A miniprotein binder for the phage PhiH1 repressor

The binder covered a patch of the halobacterial phage PhiH1 repressor made up of a long loop, the helices on either side of it, and a little of a strand. This surface offered aromatic and aliphatic side chains, interspersed with polar groups and exposed backbone.

The target sequence was: MVPADPSILEFLHSARDPYGDPAILSPSTVSKNVPFGADHVGTRLREDLQDNGLVEQTERGYYRLTPMGDRLMSGEIRPDELSDG

The starting binder, a helical protein of 93 residues, was: QNLLDVLDEEDEDDLTAQELIALYNLAFRRRVKIMVKRGMSKKIAKKVIELYKEFIEAVEEYKKTGDIEALKKKLKKVVKKVQKLVEEVEAAQ

Backbone model:
């Protein structure tokens, strides 16, 4: 996990519709709301964050928090449990 | 005046409806958080609740019509009104 990952996850967790559902966001939109560039954000979303099951691609260029990612950011799952699988 | 904390108004034209709703909802909630920290009166709290009802109504209307321009205008107005409430709360300090 790199410095951008917590920022991306925190923003995805906070960016919800009024019904409480995580929004579907592009890397461009995320990068404007975290202190990291769009290319770096896109790489993190597409690779490690998706590979670890924390985000999912809903269509080309758009991502949202998975239920697992949502539970992690809500404190239901500890981060060390993710690294052990 | 930029109503989104981190986006300018030109960037709004590139956003999906889901992105607009989420960003304006976050902007609304951040402003409520400011007022809660400053000690929001019962009168202001009632106005906040009515404004959030307007927010939800705009989203529901979009679901029926698909009119993203009407959605933008209505959500922008709601967040502008809650920003005025923030200014009232801060001026009363």
């Amino acid at each position: 996990m790199v410095p951008a990952d917590p920022s991306i996850l925190e923003f995805l967790h906070s960016a919800r519709d009024p019904y409480g559902d995580p929004a579907i966001l592009s890397p461009s939109t995320v990068s404007k709301n975290v202190p990291f560039g769009a290319d770096h954000v896109g790489t993190r979303l597409r690779e490690d964050l998706q590979d670890n099951g924390l985000v999912e691609q809903t269509e080309r260029g758009y991502y949202r928090l998975t239920p697992m990612g949502d539970r992690l950011m809500s404190g239901e799952i500890r981060p060390d449990e993710l690294s052990d699988g | 005046q930029n109503l989104l904390d981190v986006l300018d108004e030109e960037d709004e034209d590139d956003l999906t409806a889901q992105e607009l709703i989420a960003l304006y909802n976050l902007a609304f909630r951040r402003r409520v958080k400011i007022m809660v920290k400053r000690g929001m009166s019962k009168k202001i709290a009632k106005k906040v609740i009515e404004l959030y009802k307007e927010f939800i109504e705009a989203v529901e209307e979009y679901k029926k019509t698909g009119d993203i321009e009407a959605l933008k205008k209505k959500l922008k107005k709601v967040v502008k009104k809650v920003q005025k409430l923030v200014e009232e709360v801060e001026a009363a300090q």

In the starting complex, the binder's third helix lay along the target loop from Ala15 to Ser26, its fourth helix covered target Pro18 and Tyr19, and its N-terminal segment reached target Thr29, Lys32, Asn33 and Tyr62. All structures were predicted, and every effect came from comparing computed interfaces, with nothing measured. Each mutant was made from and judged against the parent sequence, meaning the best design up to that point.

The replacement I49K changed an isoleucine in the binder's fourth helix that had no steady contact with the target. The mutant came out ahead in the prediction and became the parent sequence. Lys49 made no lasting contact either, so the interface offered no explanation for the gain.

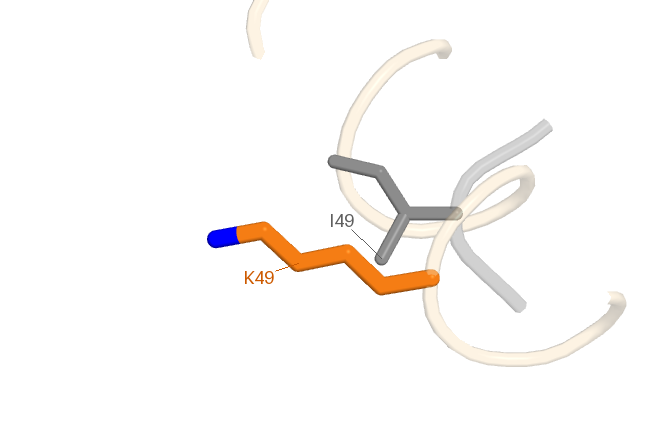
The I49K site, with the old side chain in gray and the new one in orange; target residues, blue in close-ups, are too distant to appear. Each close-up shows one of several predicted models, with close polar atoms joined by dashes; the text counts only contacts that most of the models share.

In the binder's first helix, L7I replaced a leucine that rested against target Lys32. The prediction was essentially unchanged, and the parent sequence was kept. Ile7 had no steady partner, while binder Val6 gained a backbone hydrogen bond to target Asn33. Either the leucine's contact mattered little or the new bond made up for it.

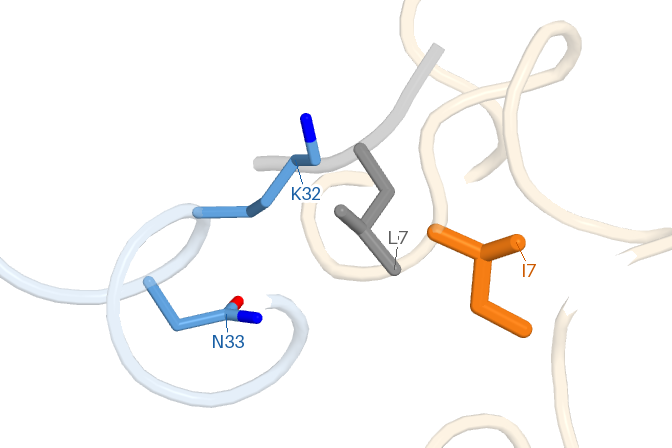
L7I with target Lys32 and Asn33.

L15D put aspartate in place of a binder loop leucine that packed against target Thr29. This was computed to be strongly unfavorable. Asp15 only grazed Thr29, and binder Glu19 also lost its packing there. The leucine probably supplied nonpolar cover that a short, charged side chain could not.

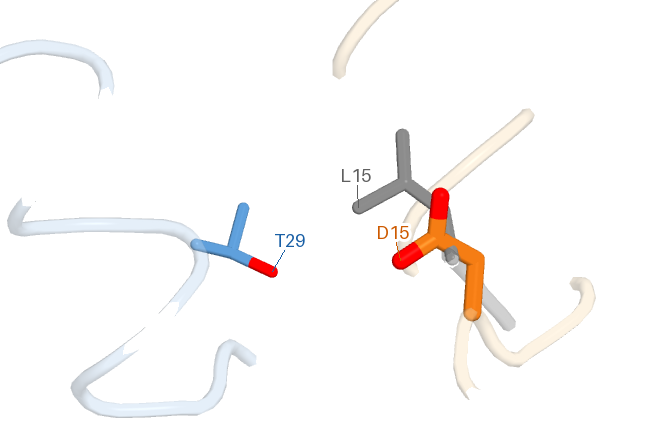
L15D beside target Thr29.

The I44T mutant altered a residue of the binder's fourth helix that did not consistently touch the target. It came out level with the parent sequence and was not carried forward. Thr44 likewise stayed out of the interface.

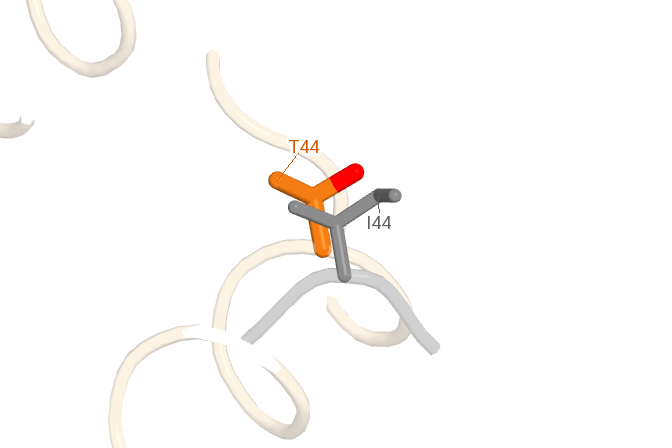
The I44T site, with no target residue near enough to draw.

Q18Y, in the binder's third helix, replaced a glutamine that packed against target Ile24 and hydrogen-bonded to its backbone. The mutant fell far behind in the prediction. Tyr18 still touched Ile24 but lacked the hydrogen bond, and binder Leu23 lost contact with target Phe11. The rigid ring presumably could not place a polar group where the amide had been, and its bulk may have disturbed the seating of the helix.

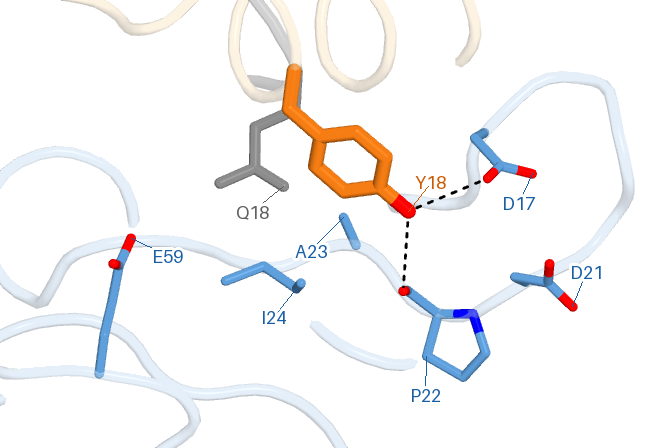
Q18Y among target residues including Ala23, Ile24 and Glu59.

One helical turn along, A22E replaced a binder alanine that sat against target Ala15. The computed effect was highly unfavorable. No reliable binding arrangement emerged, so new contacts could not be assigned. A site that accepted a methyl group may have had neither room nor solvation for a carboxylate.

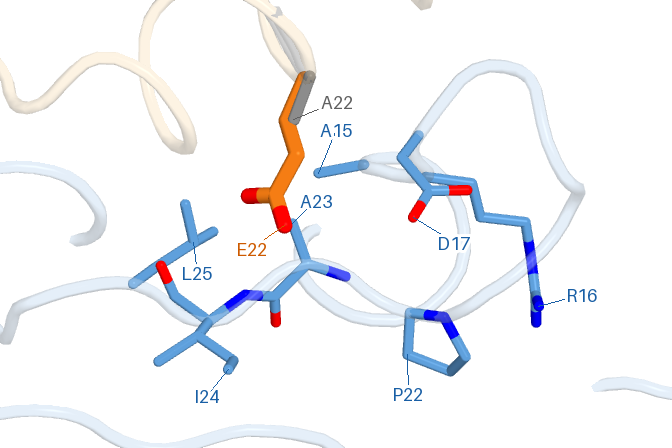
A22E laid onto the earlier design's pose, with target Ala15 to Asp17 and Pro22 to Leu25.

A22Y exchanged the same alanine, next to target Ala15, for tyrosine. This mutant also came out far behind in the prediction, and the binder could not be placed with confidence. Since a charged and a neutral side chain fared alike, size was the likelier common cause.

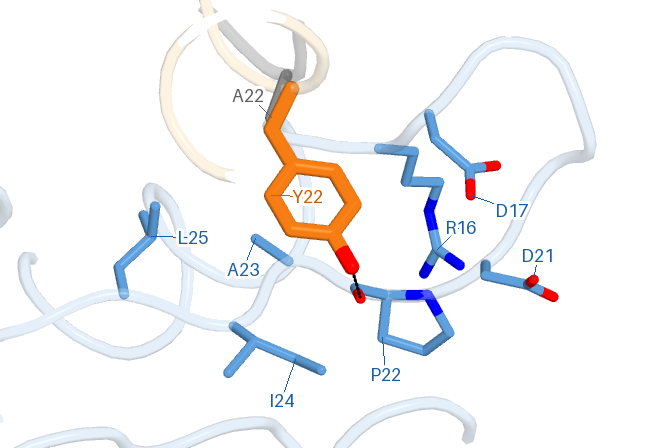
A22Y with target Arg16, Asp17 and Asp21 to Leu25.

In the loop before the binder's third helix, T16Y replaced a threonine that leaned on target Tyr62. The replacement was computed to be unfavorable. Tyr16 found no steady partner, and binder Leu15 traded target Thr29 for Tyr62. The salt bridge from binder Asp11 to target Lys32 disappeared, as did the hydrogen bond from binder Gln18 to target Ile24. The ring apparently rearranged the loop at its neighbors' expense.

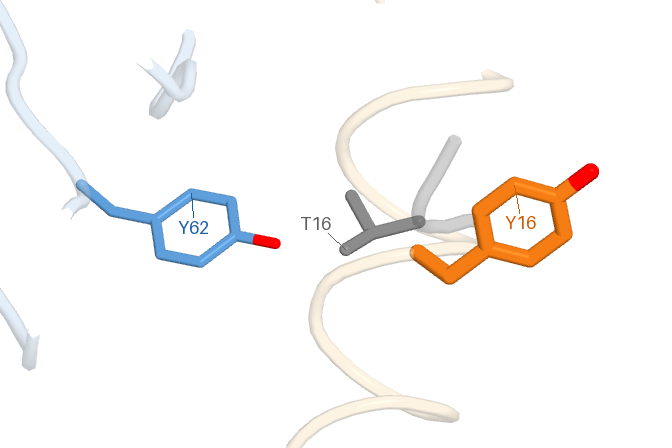
T16Y and target Tyr62.

T16F substituted phenylalanine for that same threonine beside target Tyr62. It too came out behind in the prediction. Phe16 made no lasting contact, and the binder shifted on the target. Its Leu15 again moved from target Thr29 to Tyr62, its Asp11 lost the salt bridge, and its Leu23 left target Phe11. The similar results with and without a hydroxyl pointed to aromatic bulk as the problem.

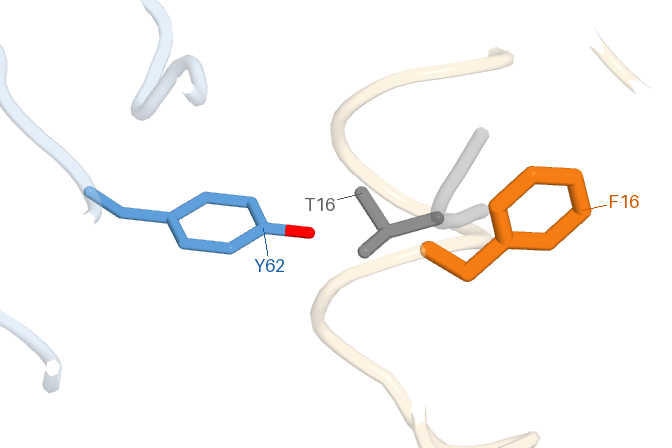
T16F and target Tyr62.

Q18I introduced a branched hydrocarbon where the binder's glutamine touched target Ile24 and bonded to its backbone. The computed result was unfavorable. Ile18 kept the packing, but its side chain could form no hydrogen bond, which suggested that nonpolar contact alone was insufficient here.

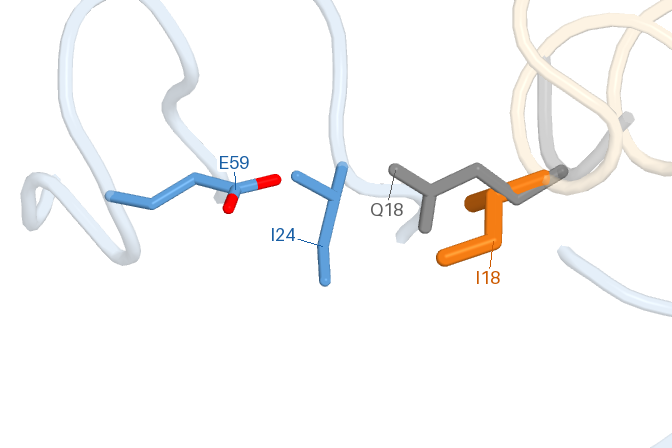
Q18I with target Ile24 and Glu59.

Q18N shortened the same glutamine by one methylene, retaining the amide that had bonded to target Ile24. This was computed to be favorable, and the mutant, now carrying both I49K and Q18N, became the parent sequence. Asn18 preserved the backbone hydrogen bond and packed against target Ala23 instead of Ile24, while binder Ala22 gained contact with target Arg16. The shorter amide may have let the helix settle closer to the target loop.

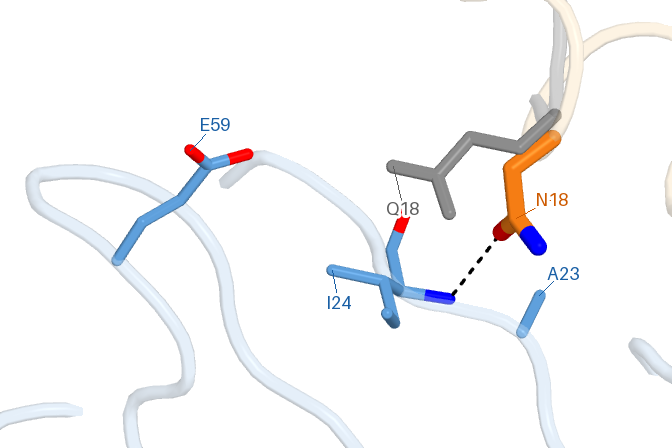
Q18N with target Ala23, Ile24 and Glu59.

N18S placed serine where the binder's asparagine touched target Ala23 and bonded to the Ile24 backbone. The mutant came out behind the new parent sequence in the prediction. Ser18 kept the hydrogen bond but lost the contact with Ala23, implying that the position benefited from packing as well as polarity.

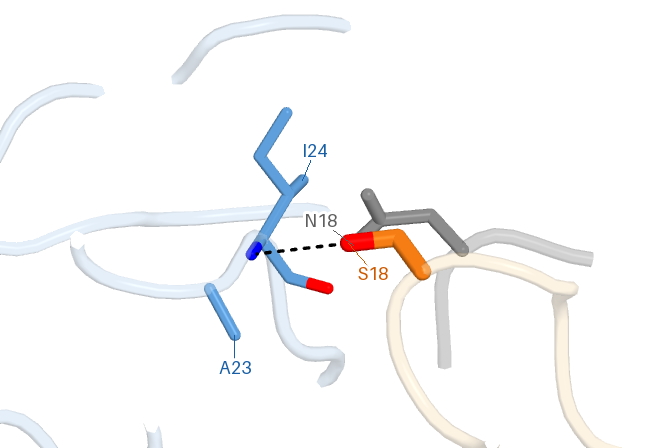
N18S with target Ala23 and Ile24.

Farther along the binder's third helix, L26T replaced a leucine that lay against target Phe11 and Ser14. The prediction was unfavorable. Thr26 hydrogen-bonded to the Ser14 backbone but gave up the leucine's packing. Binder Asn18 gained packing on target Ile24, binder Ala22 moved from target Ala15 and Arg16 to Ala23, and binder Glu19 lost a hydrogen bond to target Ser26. Threonine was probably too short to reach the aromatic ring, and the new contacts seemed not to repay the losses.

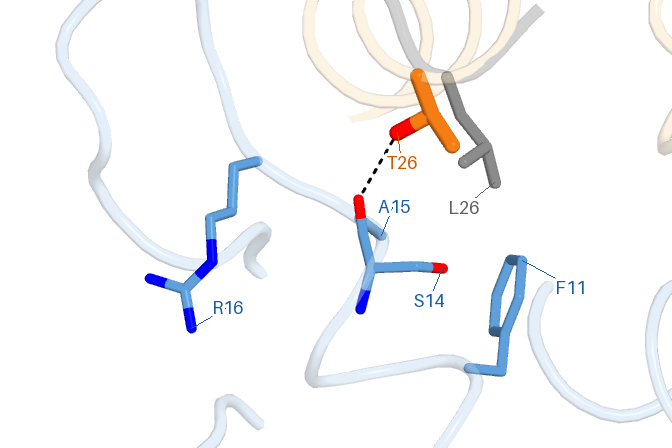
L26T with target Phe11, Ser14, Ala15 and Arg16.

A22Y was then made in the parent sequence containing Asn18, where the alanine touched target Ala15 and Arg16. Once more it was computed to be strongly unfavorable, with no dependable placement of the binder. Shortening the neighboring side chain had apparently opened no room for a ring.

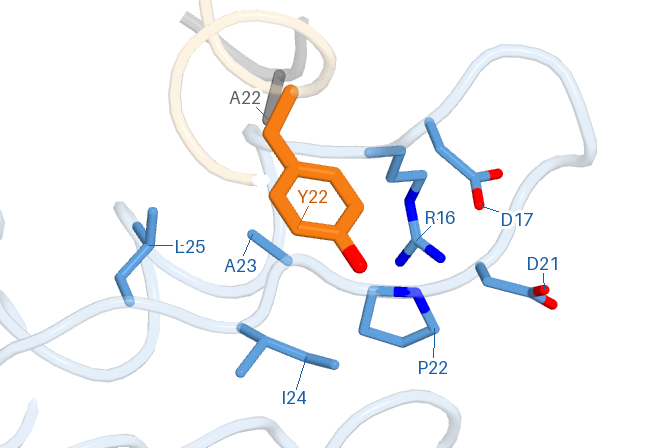
A22Y with target residues including Arg16, Asp17, Ala23 and Ile24.

N18R put a long, positively charged side chain in place of the binder asparagine that engaged target Ala23 and the Ile24 backbone. The mutant came out far behind in the prediction. Arg18 packed against Ile24 and formed a salt bridge with target Glu59, and binder Lys63 gained a hydrogen bond to target Tyr19. However, the bond to the Ile24 backbone was gone, binder Ile21 left target Asp17, and binder Ala22 left target Ala15 and Arg16. As with tyrosine, a large residue here seemed to unseat the helix, at a cost the salt bridge did not cover.

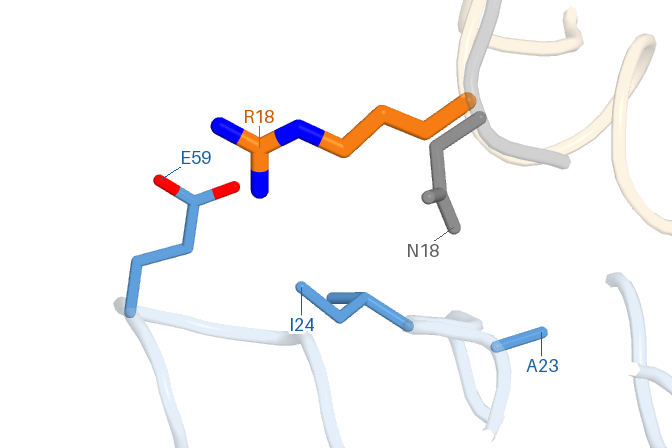
N18R with target Ala23, Ile24 and Glu59.

E87R reversed the charge of a glutamate in the binder's fifth helix that had no steady partner on the target. The computed effect was about neutral, and the parent sequence stood. Arg87 also made no lasting contact, consistent with a position outside the interface.

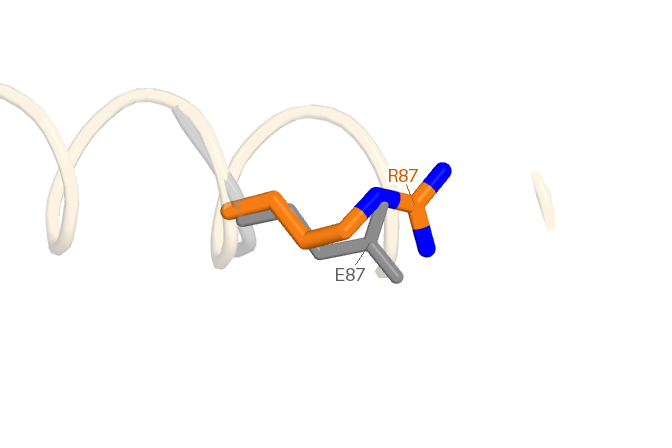
The E87R site, with no target residue close enough to show.

The best design overall carried I49K and Q18N. It came out far ahead of the starting binder in the prediction, and its interface was modelled with confidence.

Its sequence was: QNLLDVLDEEDEDDLTANELIALYNLAFRRRVKIMVKRGMSKKIAKKVKELYKEFIEAVEEYKKTGDIEALKKKLKKVVKKVQKLVEEVEAAQ

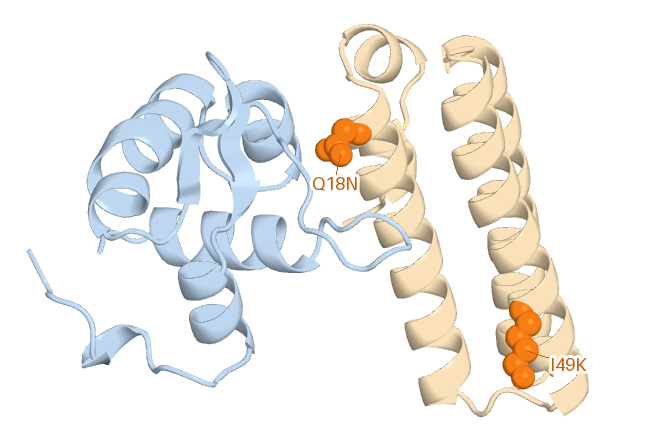
The final complex, with the target in pale blue, the binder in pale orange, and the binder's changed side chains, Asn18 and Lys49, as orange spheres.

The predictions favored a binder whose third helix fitted closely against the target loop. Binder position 18 did best with a short amide that both bonded to the backbone of target Ile24 and packed against target Ala23. Position 22 favored a small alanine against target Ala15 and Arg16, and position 26 a leucine long enough to reach target Phe11. In the preceding binder loop, nonpolar Leu15 on target Thr29 and compact Thr16 on target Tyr62 were preferred. Lysine was favored over isoleucine at binder position 49, for reasons the contacts did not reveal.

Other contacts in the final model were never tested by replacement. They included hydrogen bonds from binder Glu19, Asn25 and Arg29 to the target backbone, the salt bridge from binder Asp11 to target Lys32, and the largely nonpolar face of the fourth helix over target Pro18 and Tyr19. The predictions argued against bulky or purely nonpolar residues at binder position 18, larger residues at 22, aspartate at 15, aromatic rings at 16 and a short polar residue at 26. They favored preserving the close fit along the target loop over adding a polar contact that disturbed it.